# Nanobody swaps against YfdD

The target is the UPF0223 protein YfdD from Bacilli: MKENYNYPLDLSWSTTEMTEVLSFFNQVEKFYESKVEKEVFLESYNAFKKIVPSKMQEKQLGRDFELSSGYSLYHAVKEVKASGKRFVSADKA

The starting nanobody, numbered sequentially along its chain: QLQLVESGGGLVQAGGSMRLSCAASRNIADYGVGWHRQAPGKQRELVAKILYSYGVYADSVKGRFTISRDNTKNTVYLQMNSLKVEDTAVYYCAANDIYSPTRYWGQGTQVTVSS

The two are predicted to dock like this:
Amino acid sequence: MKENYNYPLDLSWSTTEMTEVLSFFNQVEKFYESKVEKEVFLESYNAFKKIVPSKMQEKQLGRDFELSSGYSLYHAVKEVKASGKRFVSADKA
Amino acid sequence: QLQLVESGGGLVQAGGSMRLSCAASRNIADYGVGWHRQAPGKQRELVAKILYSYGVYADSVKGRFTISRDNTKNTVYLQMNSLKVEDTAVYYCAANDIYSPTRYWGQGTQVTVSS
């Protein structure tokens, strides 16, 4: 993956918070590029939601991330939540 | 203890460019590093922060400043382009690792932008 790929980050986040948000973006990337374990993905999403509890802010980050990556946070979360499988990927969505 | 030393400041004309360096005494790969600045009589403000390879910026410097790092040299850089008189300040680097709230500060380097 190209390293000039921009993530939508917020200057107000602590270093720890920034790390957790990046970890969730990485899970979304894995969902599209290979596969994720459902439990791990959802744990990462829950950590992200504690940092970004506002639905409006989450939607804005999702738009910005999709502009940069082509990957939809919303679609990834929806598909992982709906799946009954331990491992989930975009190939089945 | 982590030691940070800023360098690269000085006098520059408006519209010019300057690169600041923040050299660390040990490996900082797992540190978030920020550049702060303090103009005379003003509060210190965070202008840019980098974690791993990912930088984020204050609106006042977006598009003009670029933060980067070279982990083989334990150094973080702030490339400042299109400098304005308003950018005149003492610039400090600050670092904390991803697991701790403890923050380490450098001594600062003066940047003066003349019209």

All structures and binding effects here are computed, not measured.

## CDR3, CDR1 and the target's T15

Q: Binder D97, in CDR3, only grazes target T15. Is D97L a good or bad idea for binding?

A: Neither, really. Predicted binding holds steady, so the starting design remains our reference. L97 makes no lasting contact, while a backbone hydrogen bond to target T16 shifts from binder I98 to Y99.

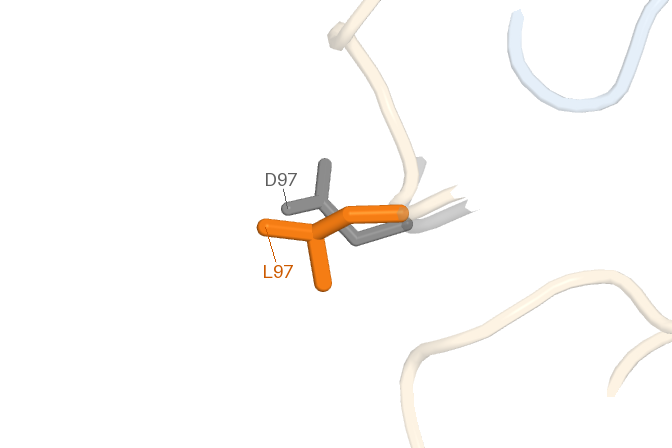
D97L, with the old side chain gray and the new one orange; target residues, blue in close-ups, are too distant to appear here. Dashes in these pictures mark polar contacts in a single prediction; a bond that most other predictions lack is treated as absent in the text.

Q: Binder N96 hydrogen-bonds to target T15; binder I98 rests against T15 and bonds to T16 through its backbone. Would you expect N96D/I98P to loosen the hold?

A: No, the modelled hold tightens, and this becomes the reference. Both positions keep their contacts. Proline may stiffen the loop, or aspartate may accept a stronger hydrogen bond, but neither swap is tested alone.

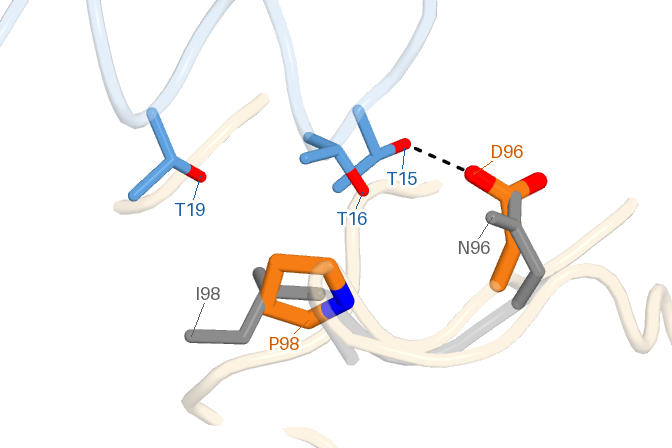
N96D/I98P beside target T15, T16 and T19.

Q: Binder G32, in CDR1, brushes target T15, while binder P98 meets T15 and T16. How would G32N/P98T change engagement?

A: It sharply weakens predicted engagement, leaving no reliable pose. Crowding at 32 or a looser CDR3 could be responsible.

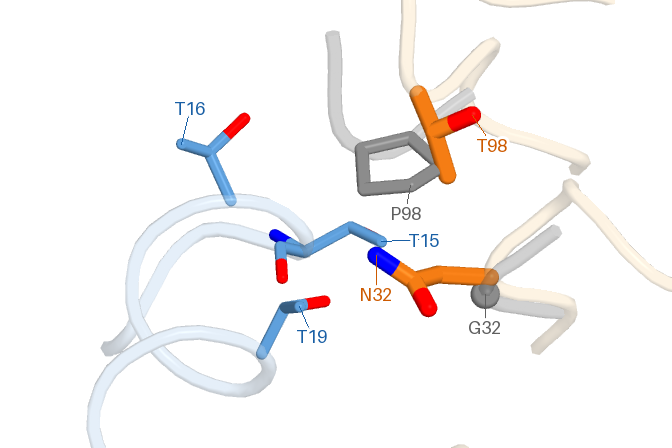
G32N/P98T overlaid on the reference pose, with target T15, T16 and T19.

Q: How's binding affected by P98E, which replaces the proline lying against target T15?

A: It isn't, really, in the prediction, so proline stays. E98 keeps the backbone bond to target T16, packs against T16 and T19, and hydrogen-bonds to T19. These gains may offset the lost T15 packing.

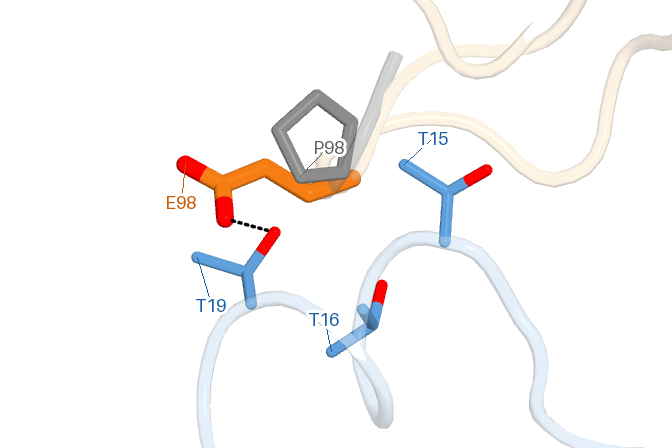
P98E near target T15, T16 and T19.

Q: G32L/P98H enlarges both of these binder neighbours of target T15. Good idea or bad?

A: Bad idea; predicted binding drops steeply, with no dependable pose. Since position 98 accepts glutamate, bulk at 32 is a plausible cause, though histidine may contribute.

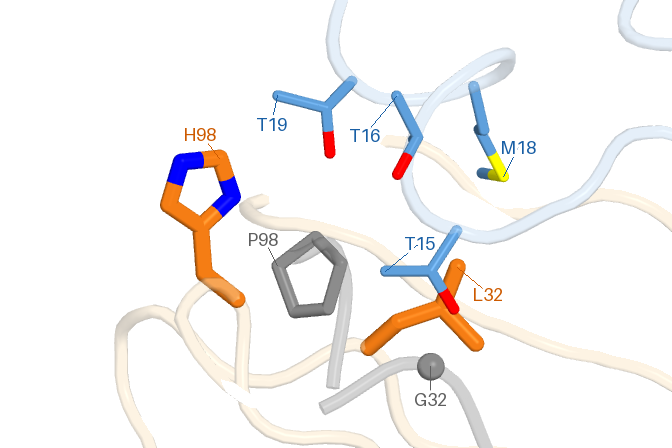
G32L/P98H with target T15, T16, M18 and T19.

## CDR2 and the patch around target L22

Q: Binder Y54, in CDR2, leans on target Y7 and L22. Would you expect Y54F to loosen the hold?

A: No, it tightens the computed hold and joins the reference. F54 touches the same two residues, so the contacts alone don't explain the gain. This greasy patch may prefer a ring without a polar hydroxyl.

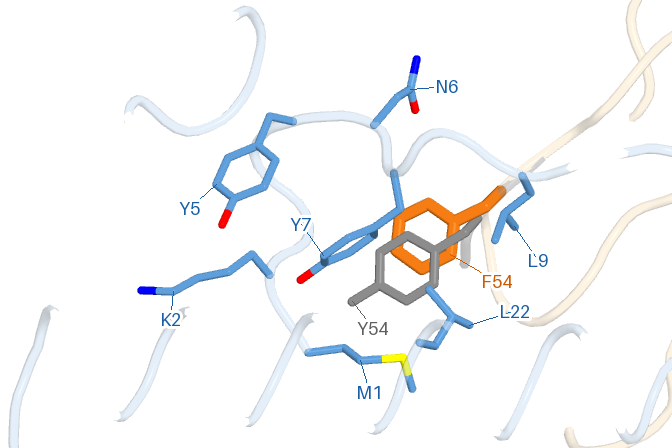
Y54F among target residues including M1, Y7, L9 and L22.

Q: Binder G32 and S53 lie just within reach of target T15 and E3, respectively. How would G32P/S53K change engagement?

A: Predicted engagement is far weaker, and the binder's placement becomes uncertain. Lysine could in principle pair with target E3, but proline may distort the backbone where flexible glycine fits.

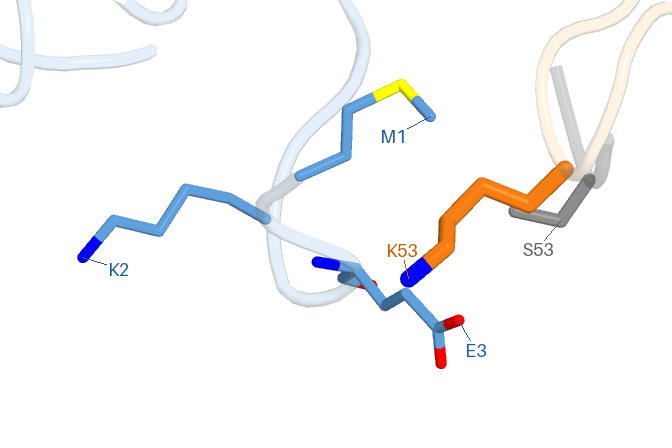
S53K overlaid on the reference pose, near target M1, K2 and E3.

Q: Binder L51 sits against target M18 and L22, and binder F54 against target Y7 and L22. How's binding affected by L51I/F54L?

A: Positively, by prediction, and both swaps carry forward. I51 meets target M18 and T19, while L54 keeps its partners and adds target M1. The reshaped hydrophobic pair probably fits better, though the credit can't be divided.

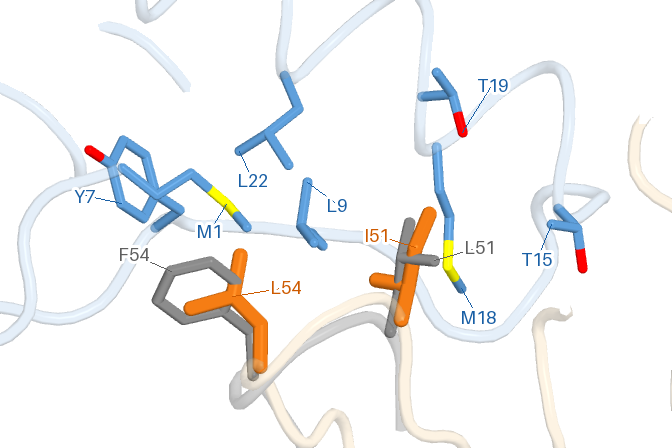
L51I/F54L with target residues including M1, Y7, M18, T19 and L22.

Q: Binder Y52 covers target M1 and L22, and binder G32 still skims target T15. Is G32N/Y52I a good idea?

A: Bad idea; computed binding falls sharply, and no convincing pose emerges. Losing the aromatic ring may hurt, but G32N also features in an earlier steep drop.

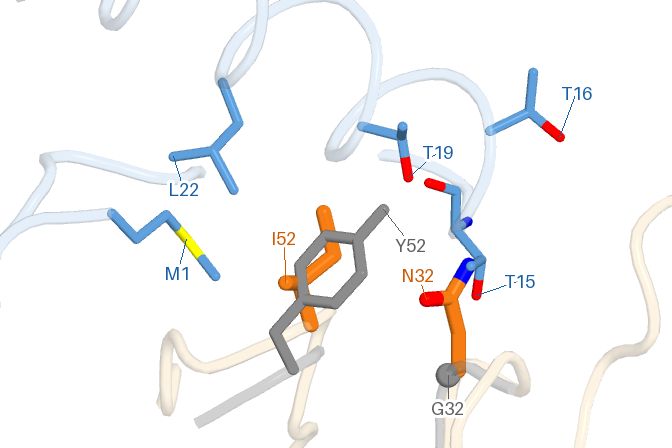
G32N/Y52I overlaid on the reference pose, with target residues including M1, T15 and L22.

## The loops around target T15 to E20

Q: Binder K49, in CDR2, hydrogen-bonds to target T15 and lies against T15 and M18. Binder P98 now only grazes target T16. Would you expect K49Q/P98L to loosen the hold?

A: Yes, the predicted hold loosens greatly, with no trustworthy pose. Glutamine lacks lysine's charge and reach, which may matter, as may losing proline's rigidity.

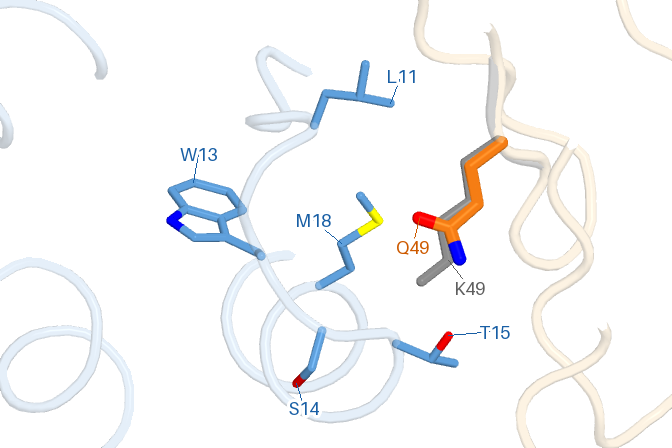
K49Q overlaid on the reference pose, near target W13, T15 and M18.

Q: Binder D97 has no stable target contact in the current reference. How would D97L change engagement here?

A: It greatly strengthens modelled engagement, giving a new reference. L97 itself only brushes target T15, but binder P98 now packs against target T15 and T19, and binder L54 reaches target L9. The effect looks indirect, perhaps through loop shape. This swap is neutral in the starting design, so its value apparently depends on the swaps adopted since.

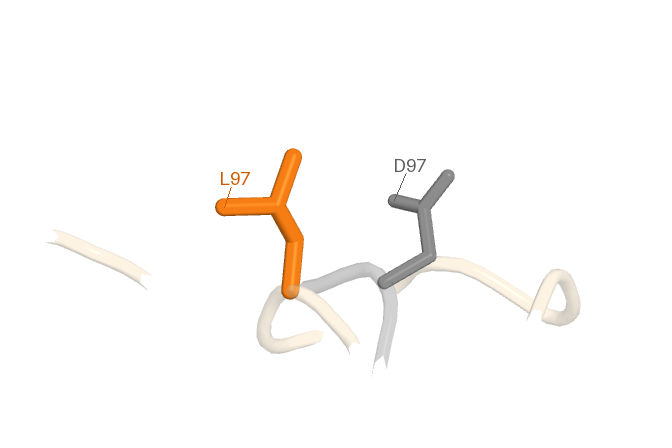
D97L, with no target residue near enough to show.

Q: Binder K49 contacts target T15 and M18, and binder P98 rests on target T15 and T19. How's binding affected by K49H/P98L?

A: Very negatively, the prediction says, and the pose is unresolved. Histidine is shorter than lysine and mostly neutral, so it may substitute poorly, but P98L again clouds the cause.

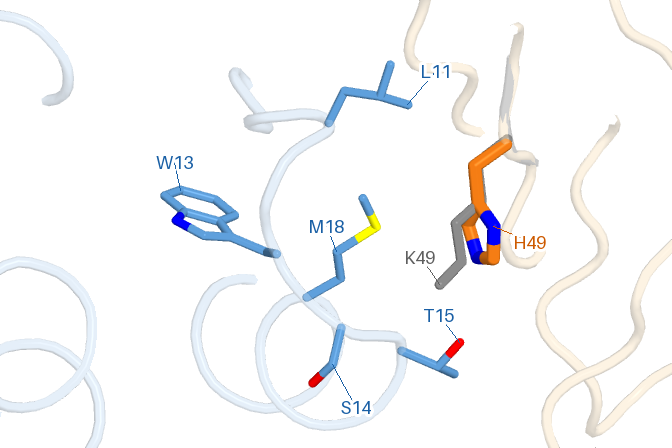
K49H overlaid on the reference pose, beside target W13, T15 and M18.

Q: Binder D96 hydrogen-bonds to target T15. Binder Y99 packs against target T16 and E20, its backbone bonding to T16. D96L/Y99Q: good idea or bad?

A: Bad idea; expected affinity plunges, without a credible pose. Leucine's side chain cannot hydrogen-bond and glutamine lacks tyrosine's broad ring, so either loss could matter.

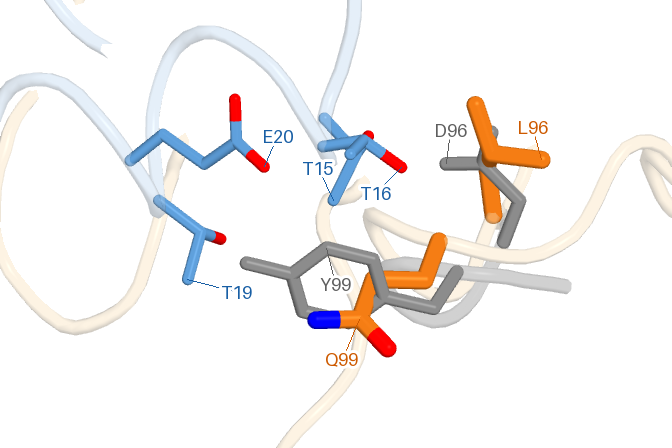
D96L/Y99Q overlaid on the reference pose, with target T15, T16, T19 and E20.

Q: Binder V56 lies along the target's L9, D10 and L11 loop, while binder K49 holds target T15 and M18. Would you expect K49E/V56I to loosen the grip?

A: Yes, the computed grip is far looser, and the binder can't be placed reliably. Reversing the charge at 49 seems a likelier cause than one extra carbon at 56.

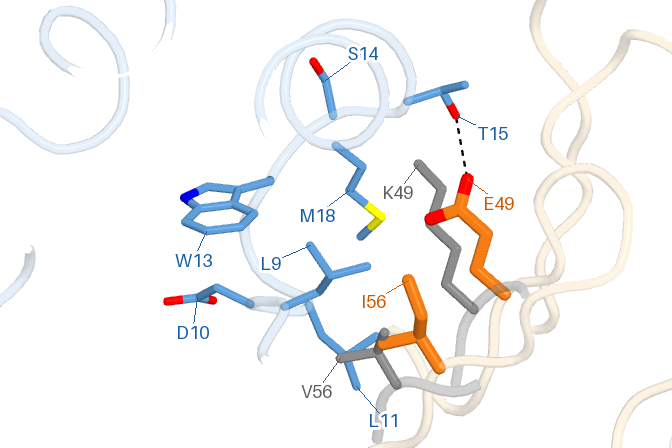
K49E/V56I with target residues including L9, D10, L11, T15 and M18.

Q: Binder G32 makes only glancing contact with target T15. How would G32A change engagement?

A: It leaves predicted engagement about the same, so glycine stays. A32 packs against target T15, while binder K49 loses its packing there. There seems to be room for a methyl group, but no net reward.

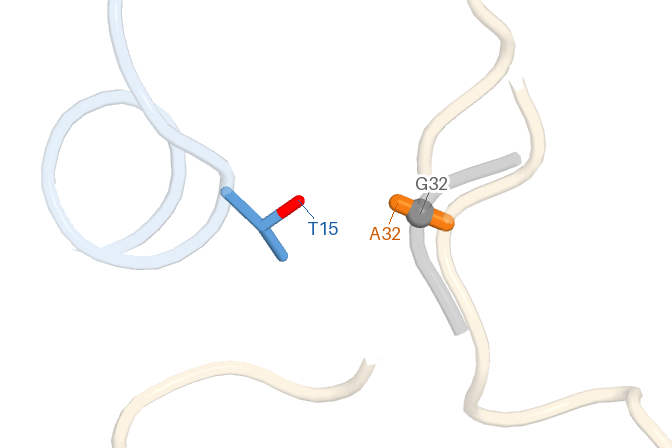
G32A next to target T15.

Q: How's binding affected by K49D alone, replacing the lysine that contacts target T15 and M18?

A: Negatively, by a wide predicted margin, and no firm pose remains. This design isolates position 49. Short, acidic aspartate probably cannot reproduce lysine's hydrogen bond and packing, and a need for lysine would fit the glutamine, histidine and glutamate designs too.

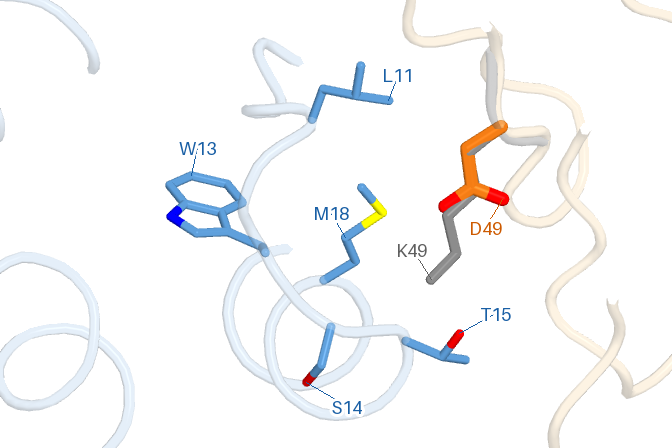
K49D overlaid on the reference pose, near target W13, T15 and M18.

Q: Binder P98 touches target T15 and T19, and binder Y99 touches target T16 and E20. Is P98Y/Y99N a good idea?

A: Bad idea; modelled binding drops. Y98 packs against target T16, T19 and E20 and hydrogen-bonds to E20, while N99 keeps only the backbone bond to T16. The new contacts may not repay the loss of proline's T15 packing and the ring at 99.

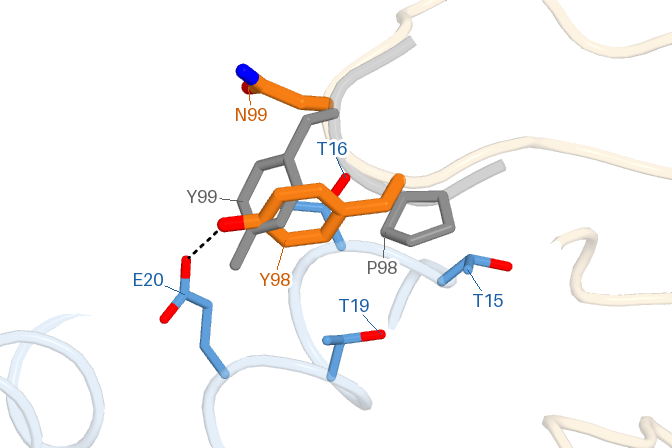
P98Y/Y99N beside target T15, T16, T19 and E20.

## The whole interface

The best design carries L51I/Y54L/N96D/D97L/I98P and is predicted to bind far better than the start, with a confidently modelled interface: QLQLVESGGGLVQAGGSMRLSCAASRNIADYGVGWHRQAPGKQRELVAKIIYSLGVYADSVKGRFTISRDNTKNTVYLQMNSLKVEDTAVYYCAADLPYSPTRYWGQGTQVTVSS

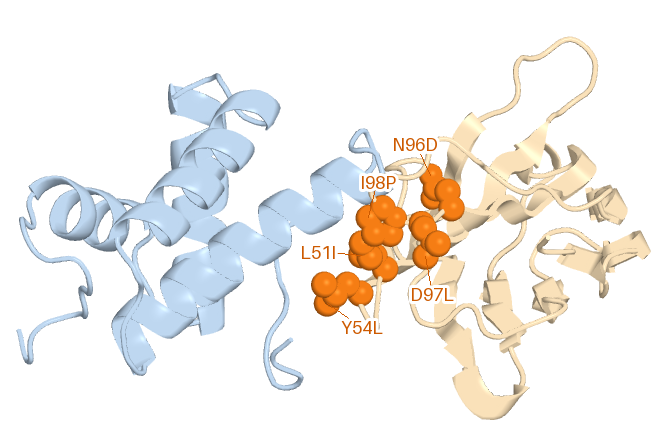
The final complex, with the target pale blue, the binder pale orange and side chains that differ from the start as orange spheres.

What does YfdD want from a binder? The predictions favor hydrogen bonds to target T15 from lysine at binder position 49 and aspartate at 96. Beside these, they favor hydrophobic packing: binder I51, Y52 and L54 around target L22, and binder L46 and V56 against target L11.

In CDR3, they favor leucine at 97 in this setting, proline at 98 against target T15 and T19, and tyrosine at 99 against target T16 and E20. They argue most directly against replacing binder K49. Anything larger than alanine at 32, or a nonpolar side chain at 96, also looks risky, though that evidence comes only from paired swaps.